Biochemist: A tryptophan sits on a helix at the binding site of our target, a VapC toxin family PIN domain ribonuclease from an unclassified Salinibacterium.

The target sequence is: MILDAKTLVEYFDAGAEGHWSVAGEIEFVAEFEQLVVSPFVIAELEPLVRAKFSFEGWCAVLEELAGGAWTIAVVDAAHLAAMRQQLDTQCVDRNTSADASAAVLAAS

The starting minibinder, 65 residues long, is: MKTPEELERERRLKRYEIFNQPVIEKAGITREEREKMVDNSGNYLAFEKLLQPLVAEKLGRDINQ

Folding the sequences together gives this model.
Amino acid sequence: MILDAKTLVEYFDAGAEGHWSVAGEIEFVAEFEQLVVSPFVIAELEPLVRAKFSFEGWCAVLEELAGGAWTIAVVDAAHLAAMRQQLDTQCVDRNTSADASAAVLAAS
Amino acid sequence: MKTPEELERERRLKRYEIFNQPVIEKAGITREEREKMVDNSGNYLAFEKLLQPLVAEKLGRDINQ
């Protein structure tokens, strides 16, 4: 499962309206496949978490993401080249680096 | 003074308090209950599995009769 920043915000915020549905889905999927997060998604996540909680809340999210339950994608030159190709295709309307990176990870 | 294990436990308690504060307040989740859930989970995913039924139980019994 490749995660985006919006889903991760709802996951880490137990006060969010969709929190329990998102948490249940993530917990179920984690039994069968890796939870994959791009570093570009993590960068997009920071301002959202800081706005919702605080800098301390962002530090807490980073600690949890680093805790081993999550697969953090490696971004190298090949990944960046693949992101550039995603932006060239007429079939993919991606606006952000996080979207392009997630599309690269989704392509097998 | 504190062991690495005790420090990590305290860090997890603090993290999950940040994530869950509105629910902790609304459902009246005690520190003892949170400590027990941390002690029986290895990460936030596992902690959430323990928290969900406790919140449902407290809100179903303690509010809106």

How do they meet?

Structural biologist: That tryptophan, target Trp20, touches binder Val23, Glu48, Leu51 and Gln52. The binder's first and third helices also cover target Tyr11, Phe12, Phe53 and several glutamates. However believable, all structures and outcomes here are computed, not measured.

Biochemist: What happens in the first trial, binder Glu48 to Gln?

Structural biologist: Glu48, in helix 3, hydrogen-bonds to target His19 and rests against Trp20. The modelled interface improves, making this variant the incumbent, the best design so far and the basis for further mutations. Gln48 keeps the His19 bond but leaves Trp20, while binder Tyr44 gains a hydrogen bond to the target's Phe12 backbone. A neutral amide may suit this acidic surface better.

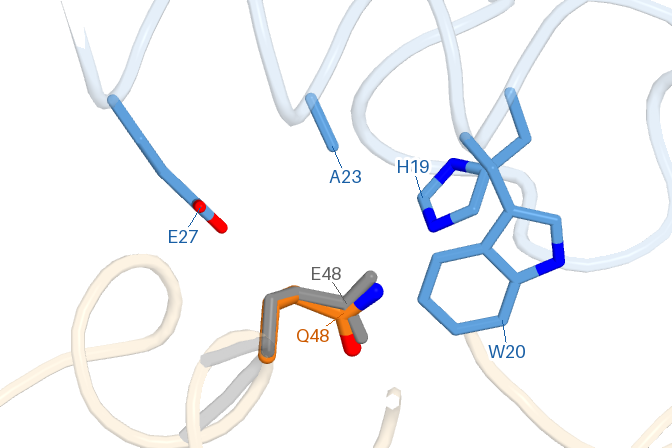
Binder Glu48 to Gln near target His19, Trp20 and Glu27, with the old side chain gray, the new one orange and target residues blue. Here and below, any dashes link polar atoms that lie close in one sampled model; the text goes by what most predictions agree on, which may be fewer bonds.

Biochemist: And binder Arg61 to Ile?

Structural biologist: This loop arginine has no stable target contact. The modelled interface deteriorates, so Arg61 stays. Isoleucine makes no stable contact either, and binder Val23 and Ile63 gain packing against target Trp20, so the contacts leave the setback unexplained.

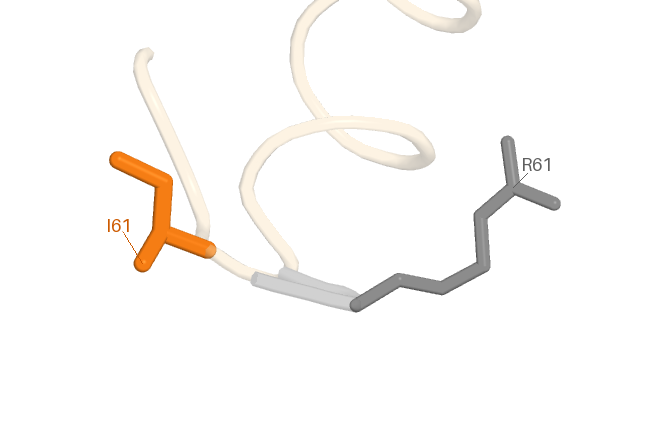
Binder Arg61 to Ile, with the old binder overlaid on the new pose and no target residue close enough to draw.

Biochemist: What about binder Lys14 to Thr?

Structural biologist: Lys14, in helix 1, lies against target Glu56 and forms a salt bridge with it. The modelled interface deteriorates, and the incumbent stands. Short, neutral threonine loses that contact, which a new bridge from binder Lys49 to target Glu27 apparently cannot offset.

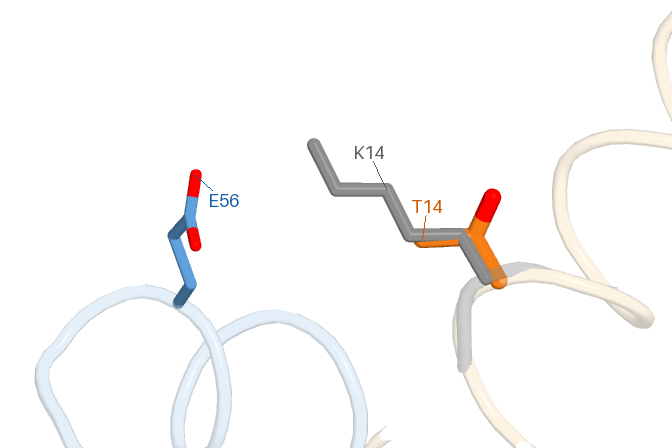
Binder Lys14 to Thr beside target Glu56.

Biochemist: How does binder Gln52 to Lys fare?

Structural biologist: Gln52 leans on target Trp20 from helix 3. Here the modelled interface improves, and Lys52 is carried forward. It still touches Trp20, although binder Leu45 loses its packing against target Tyr11. Lysine's long chain and positive charge may suit an aromatic ring on an acidic target.

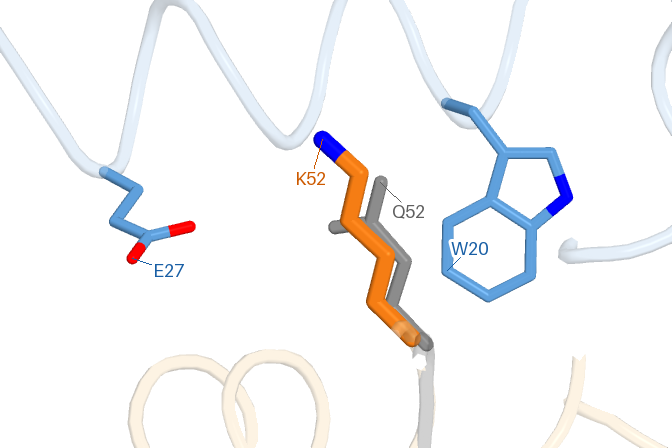
Binder Gln52 to Lys near target Trp20 and Glu27.

Biochemist: Suppose the binder takes Phe19 to Met, Leu45 to Arg and Gln48 to Ile together?

Structural biologist: Phe19, in helix 1, nestles among target Phe12, Phe53, Ala60 and Val61, with a backbone hydrogen bond to Ala14. Leu45, in helix 3, touches target Ile26 and Glu27 and bonds through its backbone to Tyr11. Gln48 bonds to target His19. The modelled interface deteriorates sharply, with no reliable placement of the binder, and nothing is kept. Losing a ring, charging a nonpolar contact or removing a hydrogen bond could each contribute.

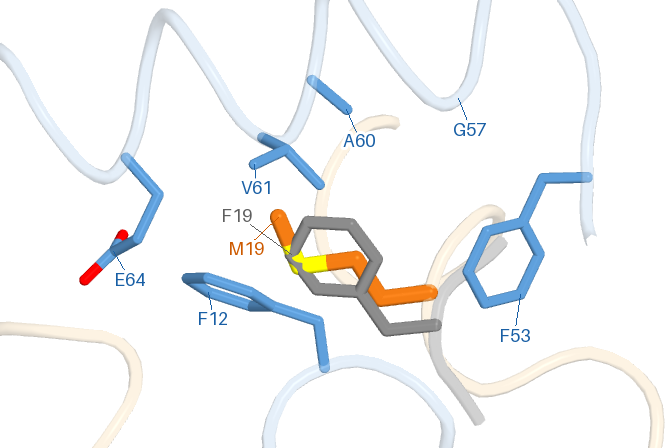
Binder Phe19 to Met among target Phe12, Phe53, Ala60 and Val61.

Biochemist: What does binder Lys36 to Ala do?

Structural biologist: Lys36 sits in helix 2 without a lasting target contact. The modelled interface is essentially unchanged, and the incumbent remains. Alanine also has no partner, which probably explains the indifference.

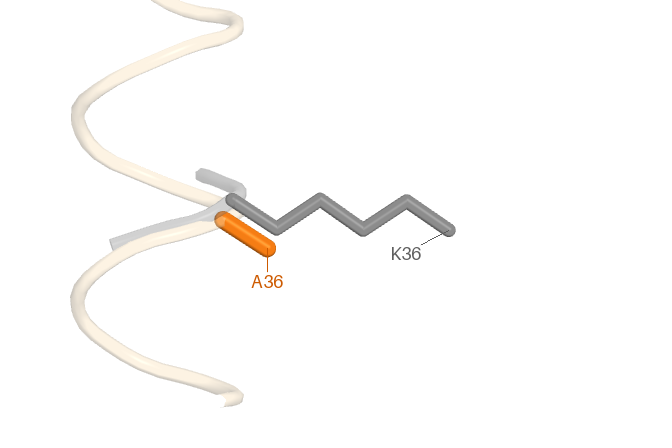
Binder Lys36 to Ala, with no target residue near enough to show.

Biochemist: And Lys36 to Ala combined with binder Leu45 to Ile and Ile63 to Ala?

Structural biologist: Only Leu45 engages the target, at Tyr11, Ile26 and Glu27; Ile63 lies in a loop. The modelled interface improves, and all three mutations enter the incumbent. Ile45 keeps the backbone bond to Tyr11 and the packing with Ile26, but leaves Glu27. Since Ala36 alone is neutral, the gain probably involves position 45 or 63, which this trial cannot separate.

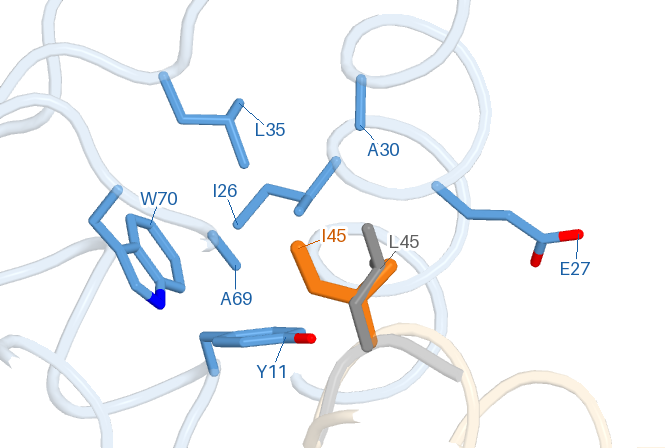
Binder Leu45 to Ile near target Tyr11, Ile26 and Glu27.

Biochemist: What follows from binder Ile18 to Glu?

Structural biologist: Ile18, in helix 1, presses against target Phe53 and Glu56. The modelled interface deteriorates badly, so isoleucine stays. Glu18 trades that packing for a hydrogen bond to target Ser54, and binder Lys14 loses its bridge to Glu56. A carboxylate likely covers the ring poorly and repels the neighbouring acid.

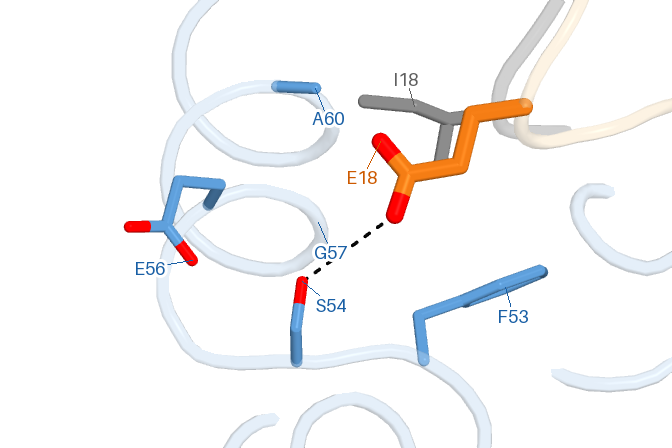
Binder Ile18 to Glu beside target Phe53, Ser54 and Glu56.

Biochemist: How about binder Tyr16 to Lys?

Structural biologist: From helix 1, Tyr16 lies against target Glu64 and hydrogen-bonds to it. With lysine the modelled interface deteriorates, and the mutation is dropped. Lys16 forms a salt bridge to Glu64, but binder Arg15 loses its own, amid other shifts. The two positive side chains may compete for one acid.

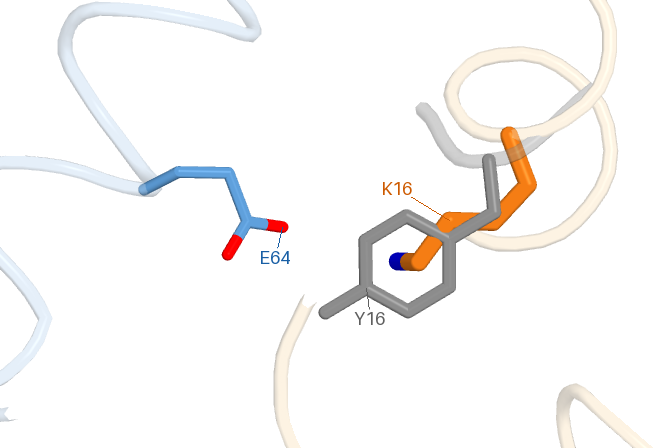
Binder Tyr16 to Lys next to target Glu64.

Biochemist: What of binder Asn43 to Arg with Gln48 to Ile?

Structural biologist: Asn43, in a loop, touches target Ala69, while Gln48 bonds to target His19. The modelled interface deteriorates severely, and neither mutation survives. There is no trustworthy pose to inspect. Both combinations containing Ile48 fare this way, suggesting the His19 bond matters, though neither isolates it.

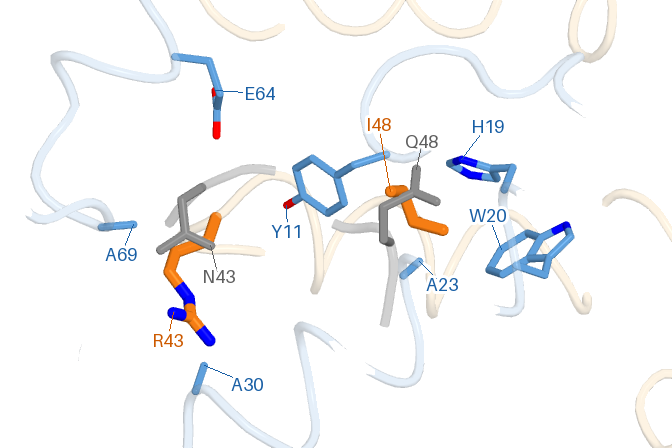
Binder Gln48 to Ile and Asn43 to Arg, with target His19, Trp20, Glu64 and Ala69.

Biochemist: And binder Asn40 to Ala?

Structural biologist: Asn40, in helix 2, has no persistent target partner. The modelled interface holds about level, so the incumbent keeps asparagine. Alanine finds no partner either, consistent with a position outside the interface.

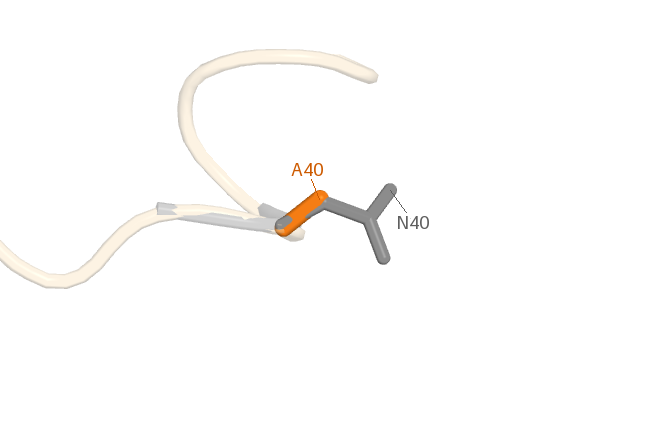
Binder Asn40 to Ala, with no target residue within drawing distance.

Biochemist: What comes of binder Tyr44 to Phe plus Ala63 to Leu?

Structural biologist: Tyr44, in helix 3, sits against target Tyr11, Phe12 and Glu64. Its hydroxyl bonds to the Phe12 backbone, and its own backbone to Glu64. Ala63 has no stable contact. The modelled interface improves, and both mutations are adopted. Phe44 keeps everything except the hydroxyl bond, and Leu63 reaches target Trp20. Target Glu27 also gains packing from binder Ile45 and a salt bridge from binder Lys49. Extra cover for Trp20 may help, but neither mutation can take sole credit.

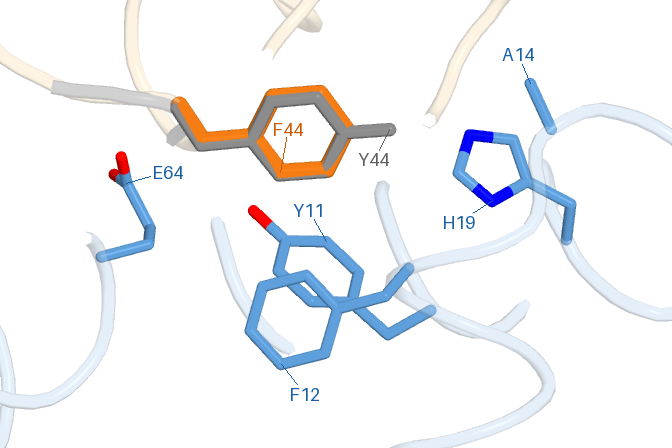
Binder Tyr44 to Phe among target Tyr11, Phe12 and Glu64.

Biochemist: How do binder Lys14 to His and Asn43 to Trp do together?

Structural biologist: In this incumbent Lys14 has no steady partner, and Asn43 touches target Ala69. The modelled interface deteriorates steeply, and both are discarded. Yet His14 hydrogen-bonds to target Glu56, and Trp43 lies across target Gly68 and Ala69. Those contacts don't explain the result; perhaps the loop accommodates bulky residues poorly.

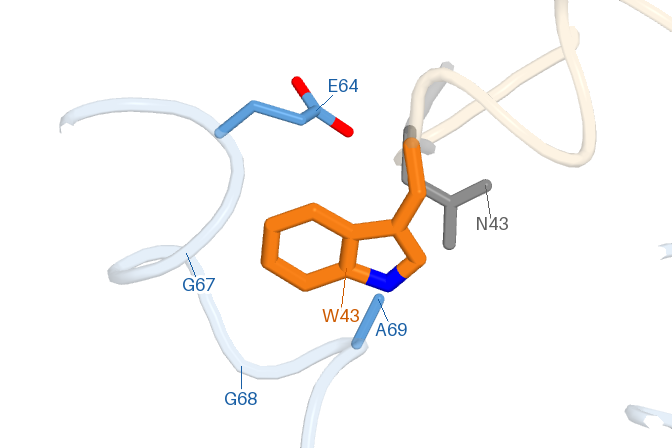
Binder Asn43 to Trp near target Glu64, Gly68 and Ala69.

Biochemist: What about binder Ile18 to Ser?

Structural biologist: Ile18 still covers target Phe53 and Glu56. The modelled interface deteriorates greatly, leaving the incumbent in place. Serine only grazes target Ala60, and binder Tyr16 loses hold of target Glu64. Together with the glutamate trial, this suggests position 18 needs nonpolar bulk.

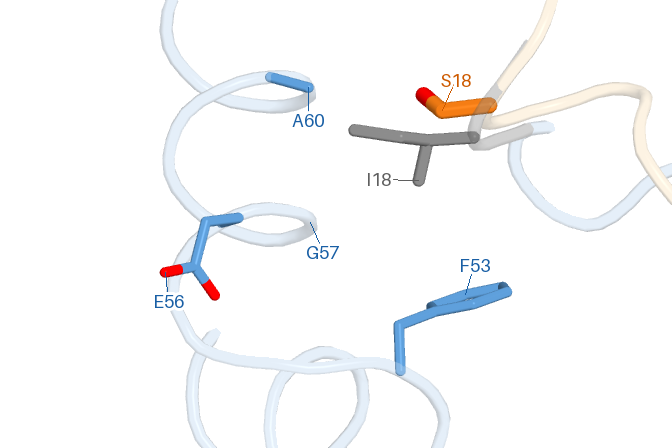
Binder Ile18 to Ser with target Phe53, Glu56 and Ala60.

Biochemist: And binder Asn20 to Val?

Structural biologist: Asn20, in helix 1, rests on target Ala14. The modelled interface deteriorates drastically, so asparagine is retained. The variant cannot be placed confidently, which that modest contact hardly explains. Branched, nonpolar valine might disturb the local backbone geometry.

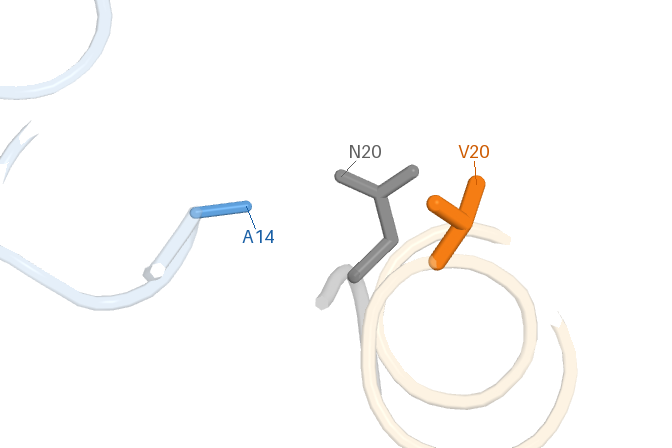
Binder Asn20 to Val beside target Ala14, with the variant overlaid on the earlier design's pose.

Biochemist: What happens with binder Phe44 to Leu?

Structural biologist: Phe44 contacts target Tyr11, Phe12 and Glu64, with a backbone bond to Glu64. The modelled interface deteriorates, and phenylalanine stays. Leucine keeps those partners, but binder Tyr16 loses target Glu64, and binder Lys49 its bridge to target Glu27. An aromatic ring may fill the space better and steady the surrounding contacts.

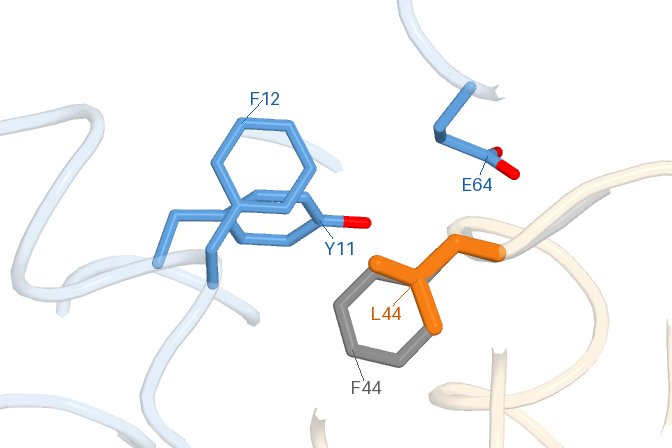
Binder Phe44 to Leu against target Tyr11, Phe12 and Glu64.

Biochemist: And binder Phe19 to Lys with Phe44 to Tyr?

Structural biologist: Phe19 fits against target Phe12, Ala60 and Val61 and bonds backbone to backbone with Ala14; Phe44 has the contacts just described. The modelled interface deteriorates heavily, no dependable pose emerges, and the pair is rejected. Earlier incumbents tolerate Tyr44, so a charge in Phe19's nonpolar pocket is the likelier cause, though it is not isolated.

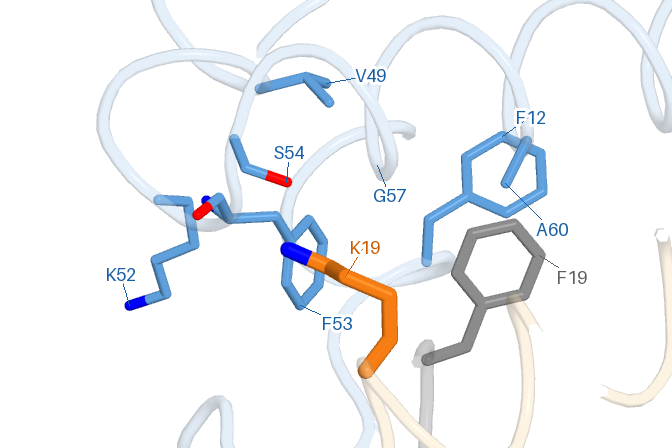
Binder Phe19 to Lys near target Phe12, Phe53 and Ala60, with the variant superimposed on the earlier design's pose.

Biochemist: Which design is best overall?

Structural biologist: The incumbent carrying Lys36 to Ala, Tyr44 to Phe, Leu45 to Ile, Glu48 to Gln, Gln52 to Lys and Ile63 to Leu. Its modelled interface improves greatly on the start and is predicted with confidence.

Its sequence is: MKTPEELERERRLKRYEIFNQPVIEKAGITREEREAMVDNSGNFIAFQKLLKPLVAEKLGRDLNQ

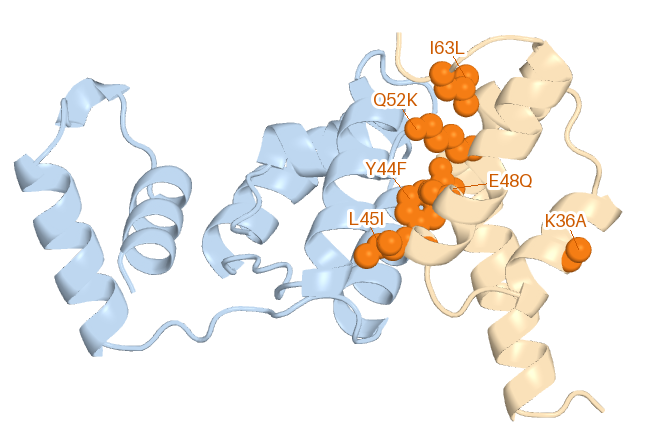
The whole final complex, with the target pale blue, the binder pale orange and side chains that differ from the start as orange spheres.

Biochemist: So what does this target want from a binder?

Structural biologist: The predictions favor a nonpolar centre: binder Ile18 against target Phe53, aromatic rings at binder positions 19 and 44 around target Phe12, and an aliphatic residue at 45 against target Ile26. They also favor surrounding target Trp20, here with binder Val23, Leu51, Lys52 and Leu63.

Around that centre, they favor neutral Gln48 bonding to target His19, and binder Arg15, Tyr16 and Lys49 meeting the target's glutamates. Binder Lys14, Asn20 and Arg61 are best retained, even where contacts don't show why, whereas positions 36 and 40 tolerate alanine. The predictions argue against small polar or acidic residues at 18, valine at 20, lysine at 16 and leucine at 44. Less certainly, since the evidence comes from combined mutations, they disfavor replacing Phe19, enlarging Asn43 or putting isoleucine at 48.